The target was a transcriptional regulator of the Rrf2 family, from Chloroflexota. Its site was largely helical, with a small hydrophobic patch amid many charged side chains.

Target sequence: MRVSAKELYGLRAMGEFARHYGQGPLSLADVARSQGISQPYLEQIAADLRRAGLLCSKRGAQGGYTLARSPSTMTAGDVIRALEGNILPVQCMADEMCVPCSHEEGCTARGMWEVVRDRLVETLDSMTLADL

The binder was an antibody Fv, starting as: VH: EVQLQQSGAELVKPGASVKLSCTASGFLFRYYYIHWVKQRPEQGLEWIGRIYPGDGDTKYDPKFQGKATITADTSSNAAYLQLSSLTSEDTAVYFCARGLTTLNYWGQGTLVTVSS VL: DIVLTQSPASLAVSLGQRATISCRASESDNERKELEMHWYQQKPGQPPKLLIYRVYNLASGIPTRFSGSGSRTDFTLTINPVEADDVATYYCQQGDKDSLAFGGGTKLEIK

Backbone model:
């Protein structure tokens, strides 16, 4: 199993926004610098997060981004879903190559990966951004 | 496809016991919690308790301790709810459901009618 | 012990308008349990169906006209716009695998 670069950097960025919550907007340039993320890549991540309703942008000289709500109300699962659309332990669960088994009880490996996925979702959805 | 198939309606006398079944298919039964939920006619939902079939661990709402017994049989992929010392207050639909904190898959419900 | 108070007990809303259903939890001193607020829809003769989990998240296949909000002890389910298919009873639920509670329910009707 691998964590994508998008997931990794997305969680690092959101950790920084969580720590800055309540202290005004934080610029993407500052987050990129502090977290070691290329600013163009962070801009793509921030756009996805804003589209998902996890970040709000503010314009002006004191502009930037802030969490849309308290870090205690957002989870690691929320972030990953905003960036990837789903939470999957293996690529084949999203890929048609891992076709649902047509036989009764014949696709035990899929069942095992479904258990892993469901436990991963539970775990990520229990971790708030306030815990970072 | 995840399915929870429940046993048929029961008509029982006060003071008797009844055992309801919930048969699972489409998932690895021993690795998911099975919950039981009561709904009296025209009333809301009450959580009874749950079991983890993998190790048989159970939890109950205090209101149902002594009334309800939840068991599971991993060889038949079935969970059971036994209700003892039945009264008219036990007349309800009883649902089984799969989930951890959310109940995202439900059985069709079993009506238990306690009548003298 | 978790006590959930839903309001109103019943609600009549015109098609195309907004419906708002409230759920208040008795306890607020456990921040992690605050996120374990979920919403269910139940139509007559059917089991409940999960709509919203962990306050904000739509369950699979649920239309975006359903949304959840809230924090601490006060939570809201919003249906906007209300459609004929939304006639049902709605329940909030809080808790985990060891302790669960449901609200008393809110019956939604079309006016």
């Amino acid at each position: 199993m691998r964590v994508s670069a998008k997931e990794l950097y997305g969680l690092r960025a959101m950790g920084e926004f969580a720590r800055h919550y309540g202290q005004g907007p934080l610029s993407l340039a500052d987050v990129a610098r502090s977290q070691g993320i290329s600013q163009p890549y962070l801009e793509q991540i921030a756009a996805d997060l804003r589209r998902a309703g996890l970040l709000c942008s503010k314009r002006g000289a004191q502009g930037g981004y802030t969490l849309a709500r308290s870090p205690s109300t957002m989870t690691a699962g929320d972030v990953i879903r905003a960036l990837e659309g789903n939470i999957l332990p293996v690529q084949c669960m999203a890929d048609e190559m891992c076709v649902p088994c047509s036989h009764e009880e014949g696709c035990t490996a899929r069942g095992m990966w479904e258990v892993v996925r469901d436990r991963l979702v539970e775990t990520l959805d229990s971790m708030t951004l306030a815990d970072l | 496809e995840v399915q929870l198939q429940q046993s048929g309606a029961e008509l029982v006398k006060p003071g008797a016991s009844v055992k309801l079944s919930c048969t699972a298919s489409g998932f690895l039964f021993r690795y998911y919690y099975i919950h039981w939920v009561k709904q009296r006619p025209e009333q809301g939902l009450e959580w009874i308790g749950r079991i983890y079939p993998g190790d048989g661990d159970t939890k109950y709402d205090p209101k149902f301790q002594g009334k309800a017994t939840i068991t599971a049989d991993t060889s038949s992929n079935a969970a059971y709810l036994q209700l003892s010392s039945l009264t008219s207050e036990d007349t309800a639909v009883y649902f089984c459901a799969r989930g951890l904190t959310t109940l995202n898959y439900w059985g069709q419900g079993t009506l238990v009618t306690v009548s003298s | 012990d978790i006590v959930l108070t839903q309001s109103p007990a019943s609600l009549a809303v015109s098609l195309g308008q907004r419906a708002t259903i409230s759920c208040r939890a008795s306890e607020s001193d456990n921040e992690r349990k605050e996120l374990e607020m979920h919403w269910y829809q139940q139509k007559p003769g059917q089991p409940p169906k999960l709509l919203i989990y962990r306050v904000y998240n739509l369950a699979s296949g649920i239309p975006t006209r359903f949304s959840g909000s809230g924090s601490r002890t006060d939570f809201t389910l919003t249906i906007n716009p209300v459609e004929a298919d939304d006639v049902a009873t709605y329940y909030c639920q809080q808790g985990d695998k060891d302790s669960l509670a449901f609200g008393g329910g809110t019956k939604l009707e079309i006016k």

All structures and binding effects here were computed by modelling and evaluating interfaces, not measured. Numbering runs sequentially along each chain. I'll label antibody residues heavy or light; all others belong to the target. Each mutant was built on the best design so far, the baseline.

## Mutant 1

We begin with tyrosine in place of light Arg32 and glycine in place of light Tyr53. The original arginine grazed Ser126 and Asp131, and the original tyrosine Arg81 and Asp125. The pair was predicted to impair binding severely. No reliable pose emerged, and such faint contacts did not explain the loss.

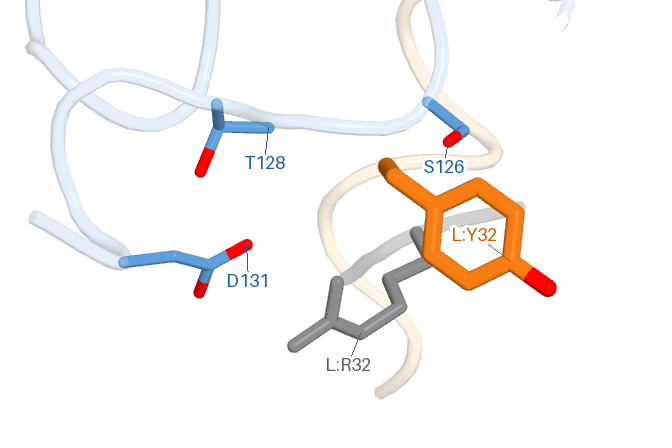
Tyrosine (new, orange) in place of light Arg32 (old, gray), with target residues Ser126, Thr128 and Asp131 (blue). These views use one predicted model apiece and draw its polar contacts as dashes; a bond that most other predictions lack is treated as absent in the text.

## Mutant 2

Next came phenylalanine in place of heavy Tyr32 and glycine in place of light Asn57. The tyrosine lay against Val115 and Asp118, hydrogen bonding to Asp118 and the backbone of Glu114 and Val115. The asparagine skimmed Asp78 and Arg81. Predicted binding was greatly impaired, with no trustworthy pose. Losing the tyrosine's hydroxyl may have mattered, though glycine could have contributed.

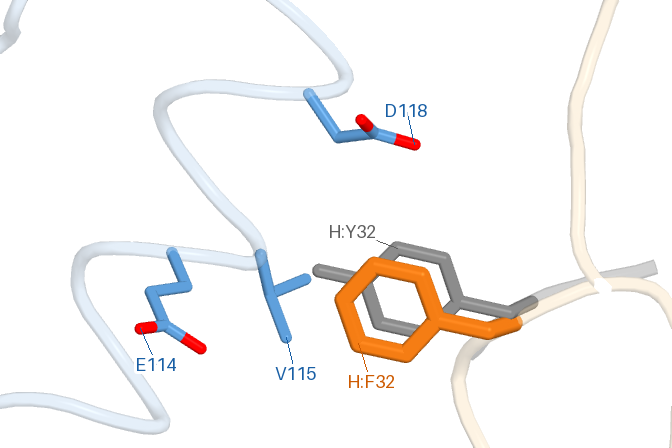
Phenylalanine in place of heavy Tyr32, with Glu114, Val115 and Asp118.

## Mutant 3

Here histidine stood in place of light Arg32, which grazed Ser126 and Asp131, and aspartate in place of light Tyr56, which rested on Arg69 and Thr73. This was predicted to impair binding sharply. The pose was uncertain, but lost aromatic packing was a plausible cause.

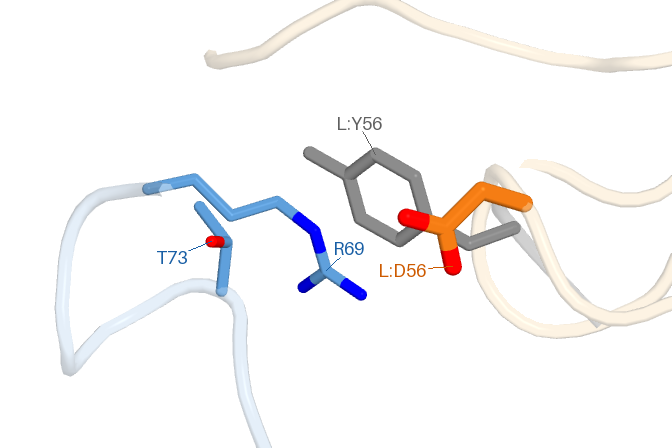
Aspartate in place of light Tyr56, overlaid on the earlier pose, with Arg69 and Thr73.

## Mutant 4

Aspartate went in place of heavy Tyr52, which hydrogen bonded to Arg119, and methionine in place of light Glu34, which had no lasting contact. Together they were predicted to improve binding, and both entered the baseline.

Neither new residue consistently touched the target. Light Arg54 lost a hydrogen bond to the Asp125 backbone and approached the similarly charged Arg81, while light Tyr56 left Thr73. These contacts did not explain the gain.

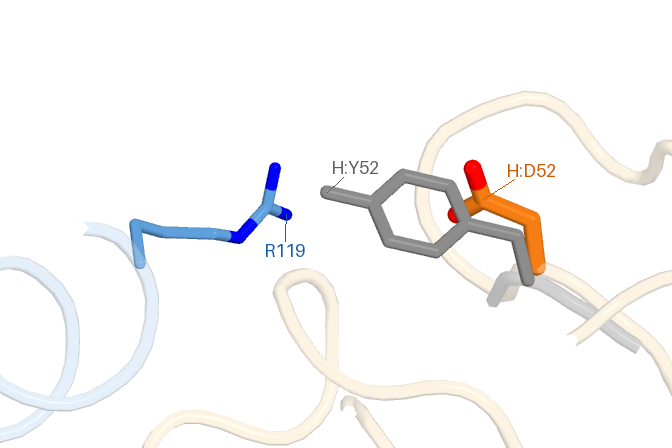
Aspartate in place of heavy Tyr52, with Arg119.

## Mutant 5

This mutant had glutamine in place of heavy Tyr31 and glutamate in place of heavy Thr101. The tyrosine touched Val115 and made a backbone hydrogen bond to Arg119; the threonine met Glu122. The prediction was badly impaired binding, without a dependable pose. Perhaps Val115 lost useful cover, or Glu122 repelled the glutamate.

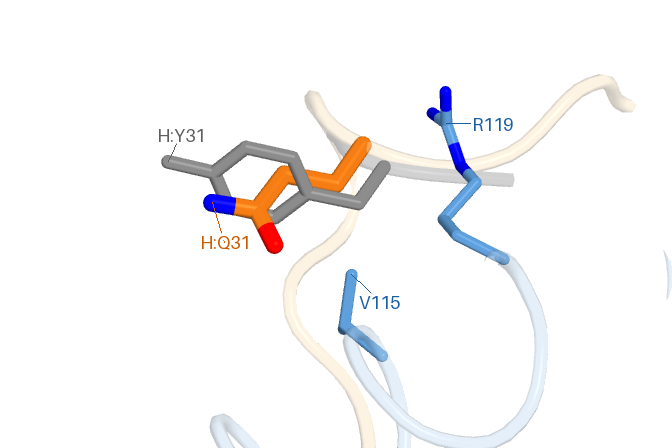
Glutamine in place of heavy Tyr31, overlaid on the earlier pose, with Val115 and Arg119.

## Mutant 6

Now consider leucine in place of heavy Tyr32, which touched Val115 and hydrogen bonded to Asp118, with tryptophan in place of light Tyr56, which lay against Arg69. These replacements were predicted to impair binding greatly, and no convincing pose resulted. Leucine could not supply that hydrogen bond, and tryptophan may have fitted poorly.

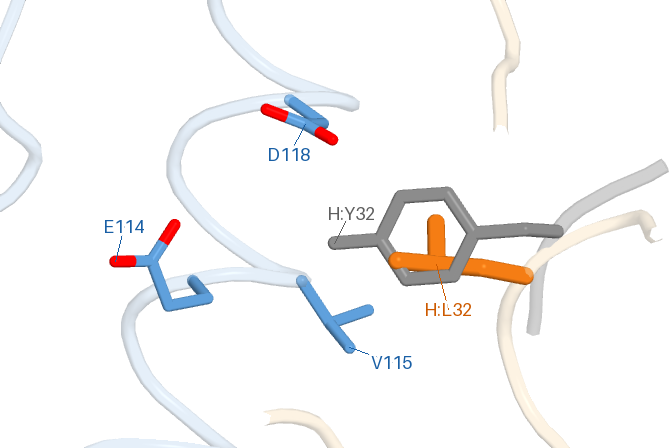
Leucine in place of heavy Tyr32, with Glu114, Val115 and Asp118.

## Mutant 7

Glycine in place of light Tyr53, which brushed Arg81 and Asp125, accompanied phenylalanine in place of light Arg54, which touched Thr75 and formed salt bridges with Asp78 and Asp125. Modelled binding was severely impaired, and the pose was unresolved. Removing a positive charge beside two aspartates probably contributed.

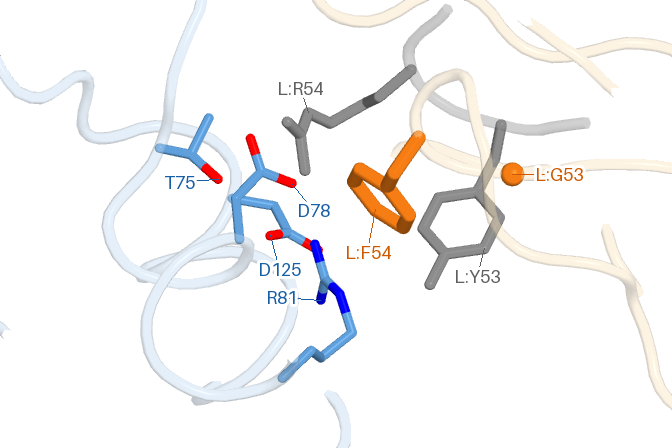
Phenylalanine in place of light Arg54 and glycine in place of light Tyr53, with Thr75, Asp78, Arg81 and Asp125.

## Mutant 8

Then came aspartate in place of heavy Asn104, which lacked stable contacts, and proline in place of light Tyr53, the framework residue brushing Arg81 and Asp125. The combination was predicted to improve binding and became the baseline.

Neither newcomer held a contact, but light Glu31 gained a hydrogen bond to Ser70, and light Met34 settled against Thr73. The benefit may have been indirect, through loop positioning.

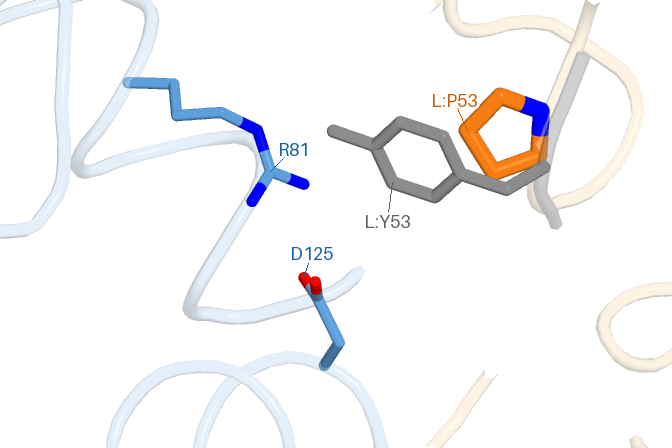
Proline in place of light Tyr53, with Arg81 and Asp125.

## Mutant 9

Serine went in place of heavy Gly99, and leucine in place of light Met37. Neither original residue consistently reached the target. Predicted binding improved, so both replacements were kept. The new residues made no lasting target contacts either, leaving the gain unexplained.

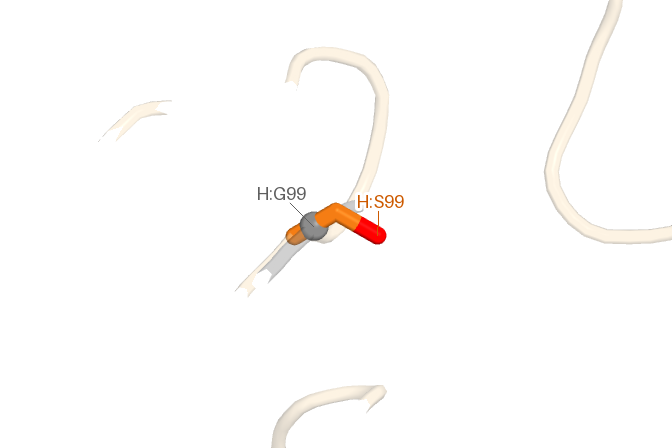
Serine in place of heavy Gly99, with no target residue near enough to show.

## Mutant 10

What about tyrosine in place of heavy Leu100 and tryptophan in place of light Arg54? The leucine rested on Asp118 and Arg119, while the arginine paired with Asp125, near Arg81. This was predicted to impair binding heavily, yielding no credible pose. Added bulk or the missing charge could have been responsible.

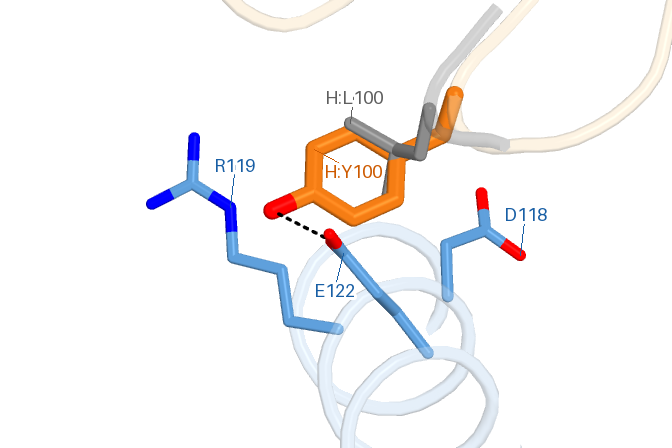
Tyrosine in place of heavy Leu100, with Asp118, Arg119 and Glu122.

## Mutant 11

Serine in place of light Leu35, which touched Thr73, came with lysine in place of light Arg54, the salt-bridge partner of Asp125. Computed binding was greatly impaired.

Serine lost hold of Thr73, lysine touched Asp125 without a salt bridge, and light Glu31 lost its contacts with Ser72. Positive charge alone apparently did not secure the bridge, perhaps because lysine lacked arginine's reach and geometry.

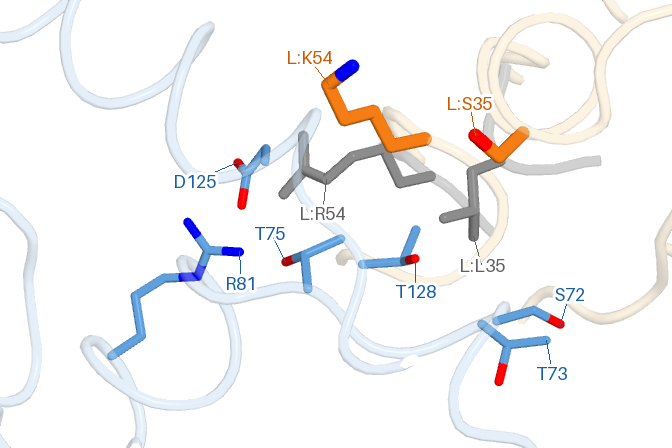
Lysine in place of light Arg54 and serine in place of light Leu35, with Ser72, Thr73, Arg81 and Asp125.

## Mutant 12

Tyrosine returned in place of light Pro53, which had no regular contact, alongside glutamate in place of light Asn57, which skimmed Asp78 and Arg81. The pair was predicted to impair binding. Tyrosine only grazed Arg81, while glutamate sat near Asp78, suggesting repulsion between negative charges.

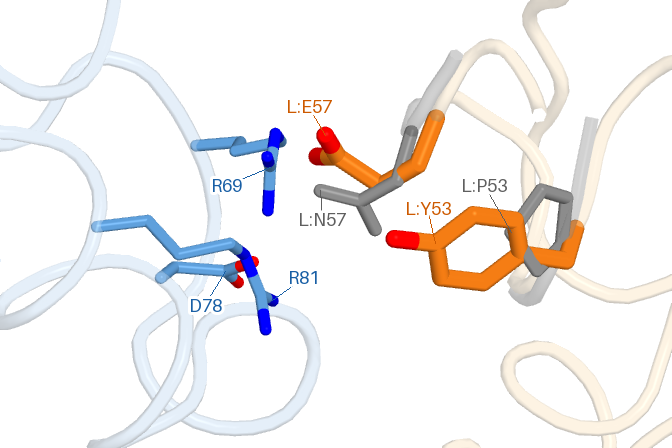
Glutamate in place of light Asn57 and tyrosine in place of light Pro53, with Arg69, Asp78 and Arg81.

## Mutant 13

Here we had histidine in place of heavy Leu100, which lay against Asp118 and Arg119, and asparagine in place of light Leu35, which met Thr73. A large impairment of binding was predicted.

Histidine touched only Asp118, asparagine hydrogen bonded to the Ser72 backbone, and heavy Arg98 lost its salt bridge with Asp118. The new bond seemingly could not offset the lost packing and charge pairing.

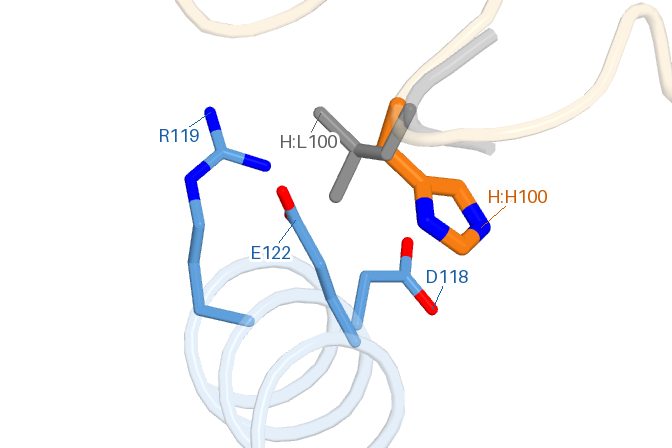
Histidine in place of heavy Leu100, with Asp118, Arg119 and Glu122.

## Mutant 14

Phenylalanine went in place of both heavy Leu100, which touched Asp118 and Arg119, and light Arg32, by now salt-bridged to Asp131. This was predicted to impair binding strongly.

The heavy-chain ring added Glu122 to leucine's contacts, and the light-chain ring met Ser126 and Thr128. However, the Asp131 bridge vanished, as did that between heavy Arg98 and Asp118, probably outweighing the added packing.

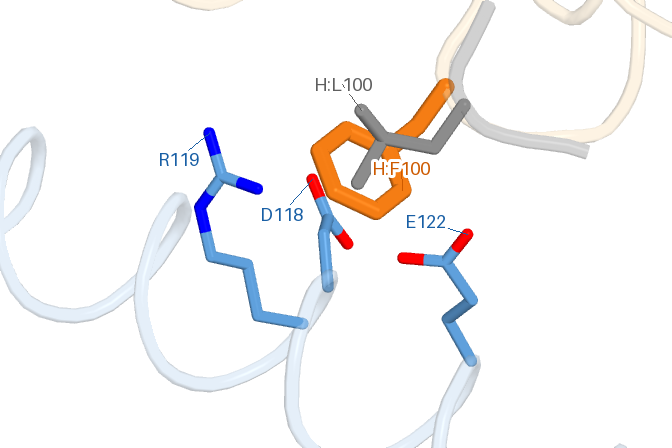
Phenylalanine in place of heavy Leu100, with Asp118, Arg119 and Glu122.

## Mutant 15

Valine in place of heavy Tyr32, the partner of Val115 and Asp118, joined tryptophan in place of light Tyr56, which rested on Arg69. Predicted binding was severely impaired.

Tryptophan reached both Arg69 and Thr73, but valine held no contact, and the bridge from heavy Arg98 to Asp118 broke. Valine was probably too short and nonpolar to do tyrosine's work.

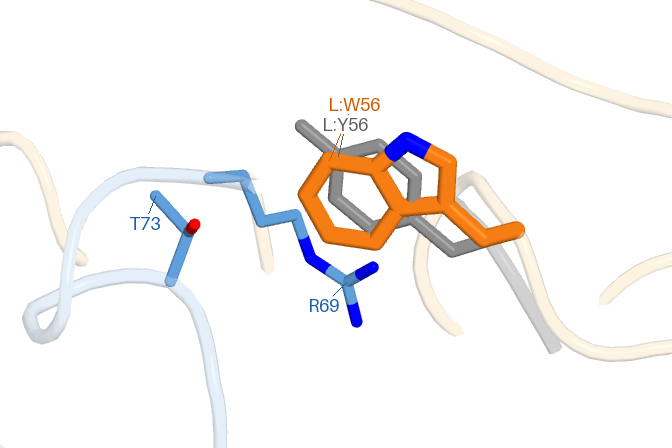
Tryptophan in place of light Tyr56, with Arg69 and Thr73.

## Mutant 16

Phenylalanine stood in place of both heavy Leu28, which touched Gly111 and Val115, and heavy Leu100, which touched Asp118 and Arg119. The replacements were predicted to impair binding greatly.

The rings added contacts with Met112 and Glu122, respectively, but heavy Arg98 lost its Asp118 bridge and approached Arg117. The extra bulk may have pushed it from attraction toward repulsion.

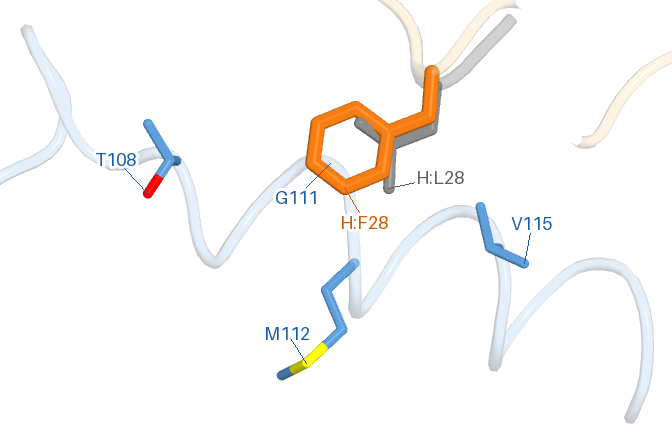
Phenylalanine in place of heavy Leu28, with Thr108, Gly111, Met112 and Val115.

## What the predictions favored

The best design was mutant 9: VH: EVQLQQSGAELVKPGASVKLSCTASGFLFRYYYIHWVKQRPEQGLEWIGRIDPGDGDTKYDPKFQGKATITADTSSNAAYLQLSSLTSEDTAVYFCARSLTTLDYWGQGTLVTVSS VL: DIVLTQSPASLAVSLGQRATISCRASESDNERKMLELHWYQQKPGQPPKLLIPRVYNLASGIPTRFSGSGSRTDFTLTINPVEADDVATYYCQQGDKDSLAFGGGTKLEIK

It carried heavy Asp52, heavy Ser99 and heavy Asp104, with light Met34, light Leu37 and light Pro53. Predicted binding was greatly improved over the start, with moderate confidence in the modelled interface.

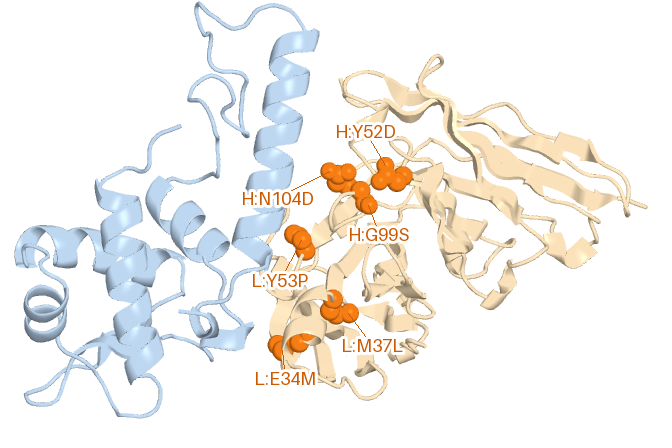
The final complex, with the target pale blue, the binder pale orange and changed side chains as orange spheres.

The gains came from residues making little direct contact, and since replacements came in pairs, none earned individual credit.

At the interface, the predictions favored keeping hydrophobic cover on Val115 from heavy Leu28 and heavy Tyr31. Around Asp118, they favored the hydroxyl-bearing ring of heavy Tyr32, the charge of heavy Arg98 and the aliphatic heavy Leu100, with neutral heavy Thr101 beside Glu122. They also favored light Arg54 and light Arg32 opposite Asp125 and Asp131, nonpolar light Met34 and light Leu35 against Thr73, and light Tyr56 against Arg69.

They argued against rings at heavy position 100, acidic side chains facing Asp78 or Glu122, and extra packing bought at the cost of a salt bridge.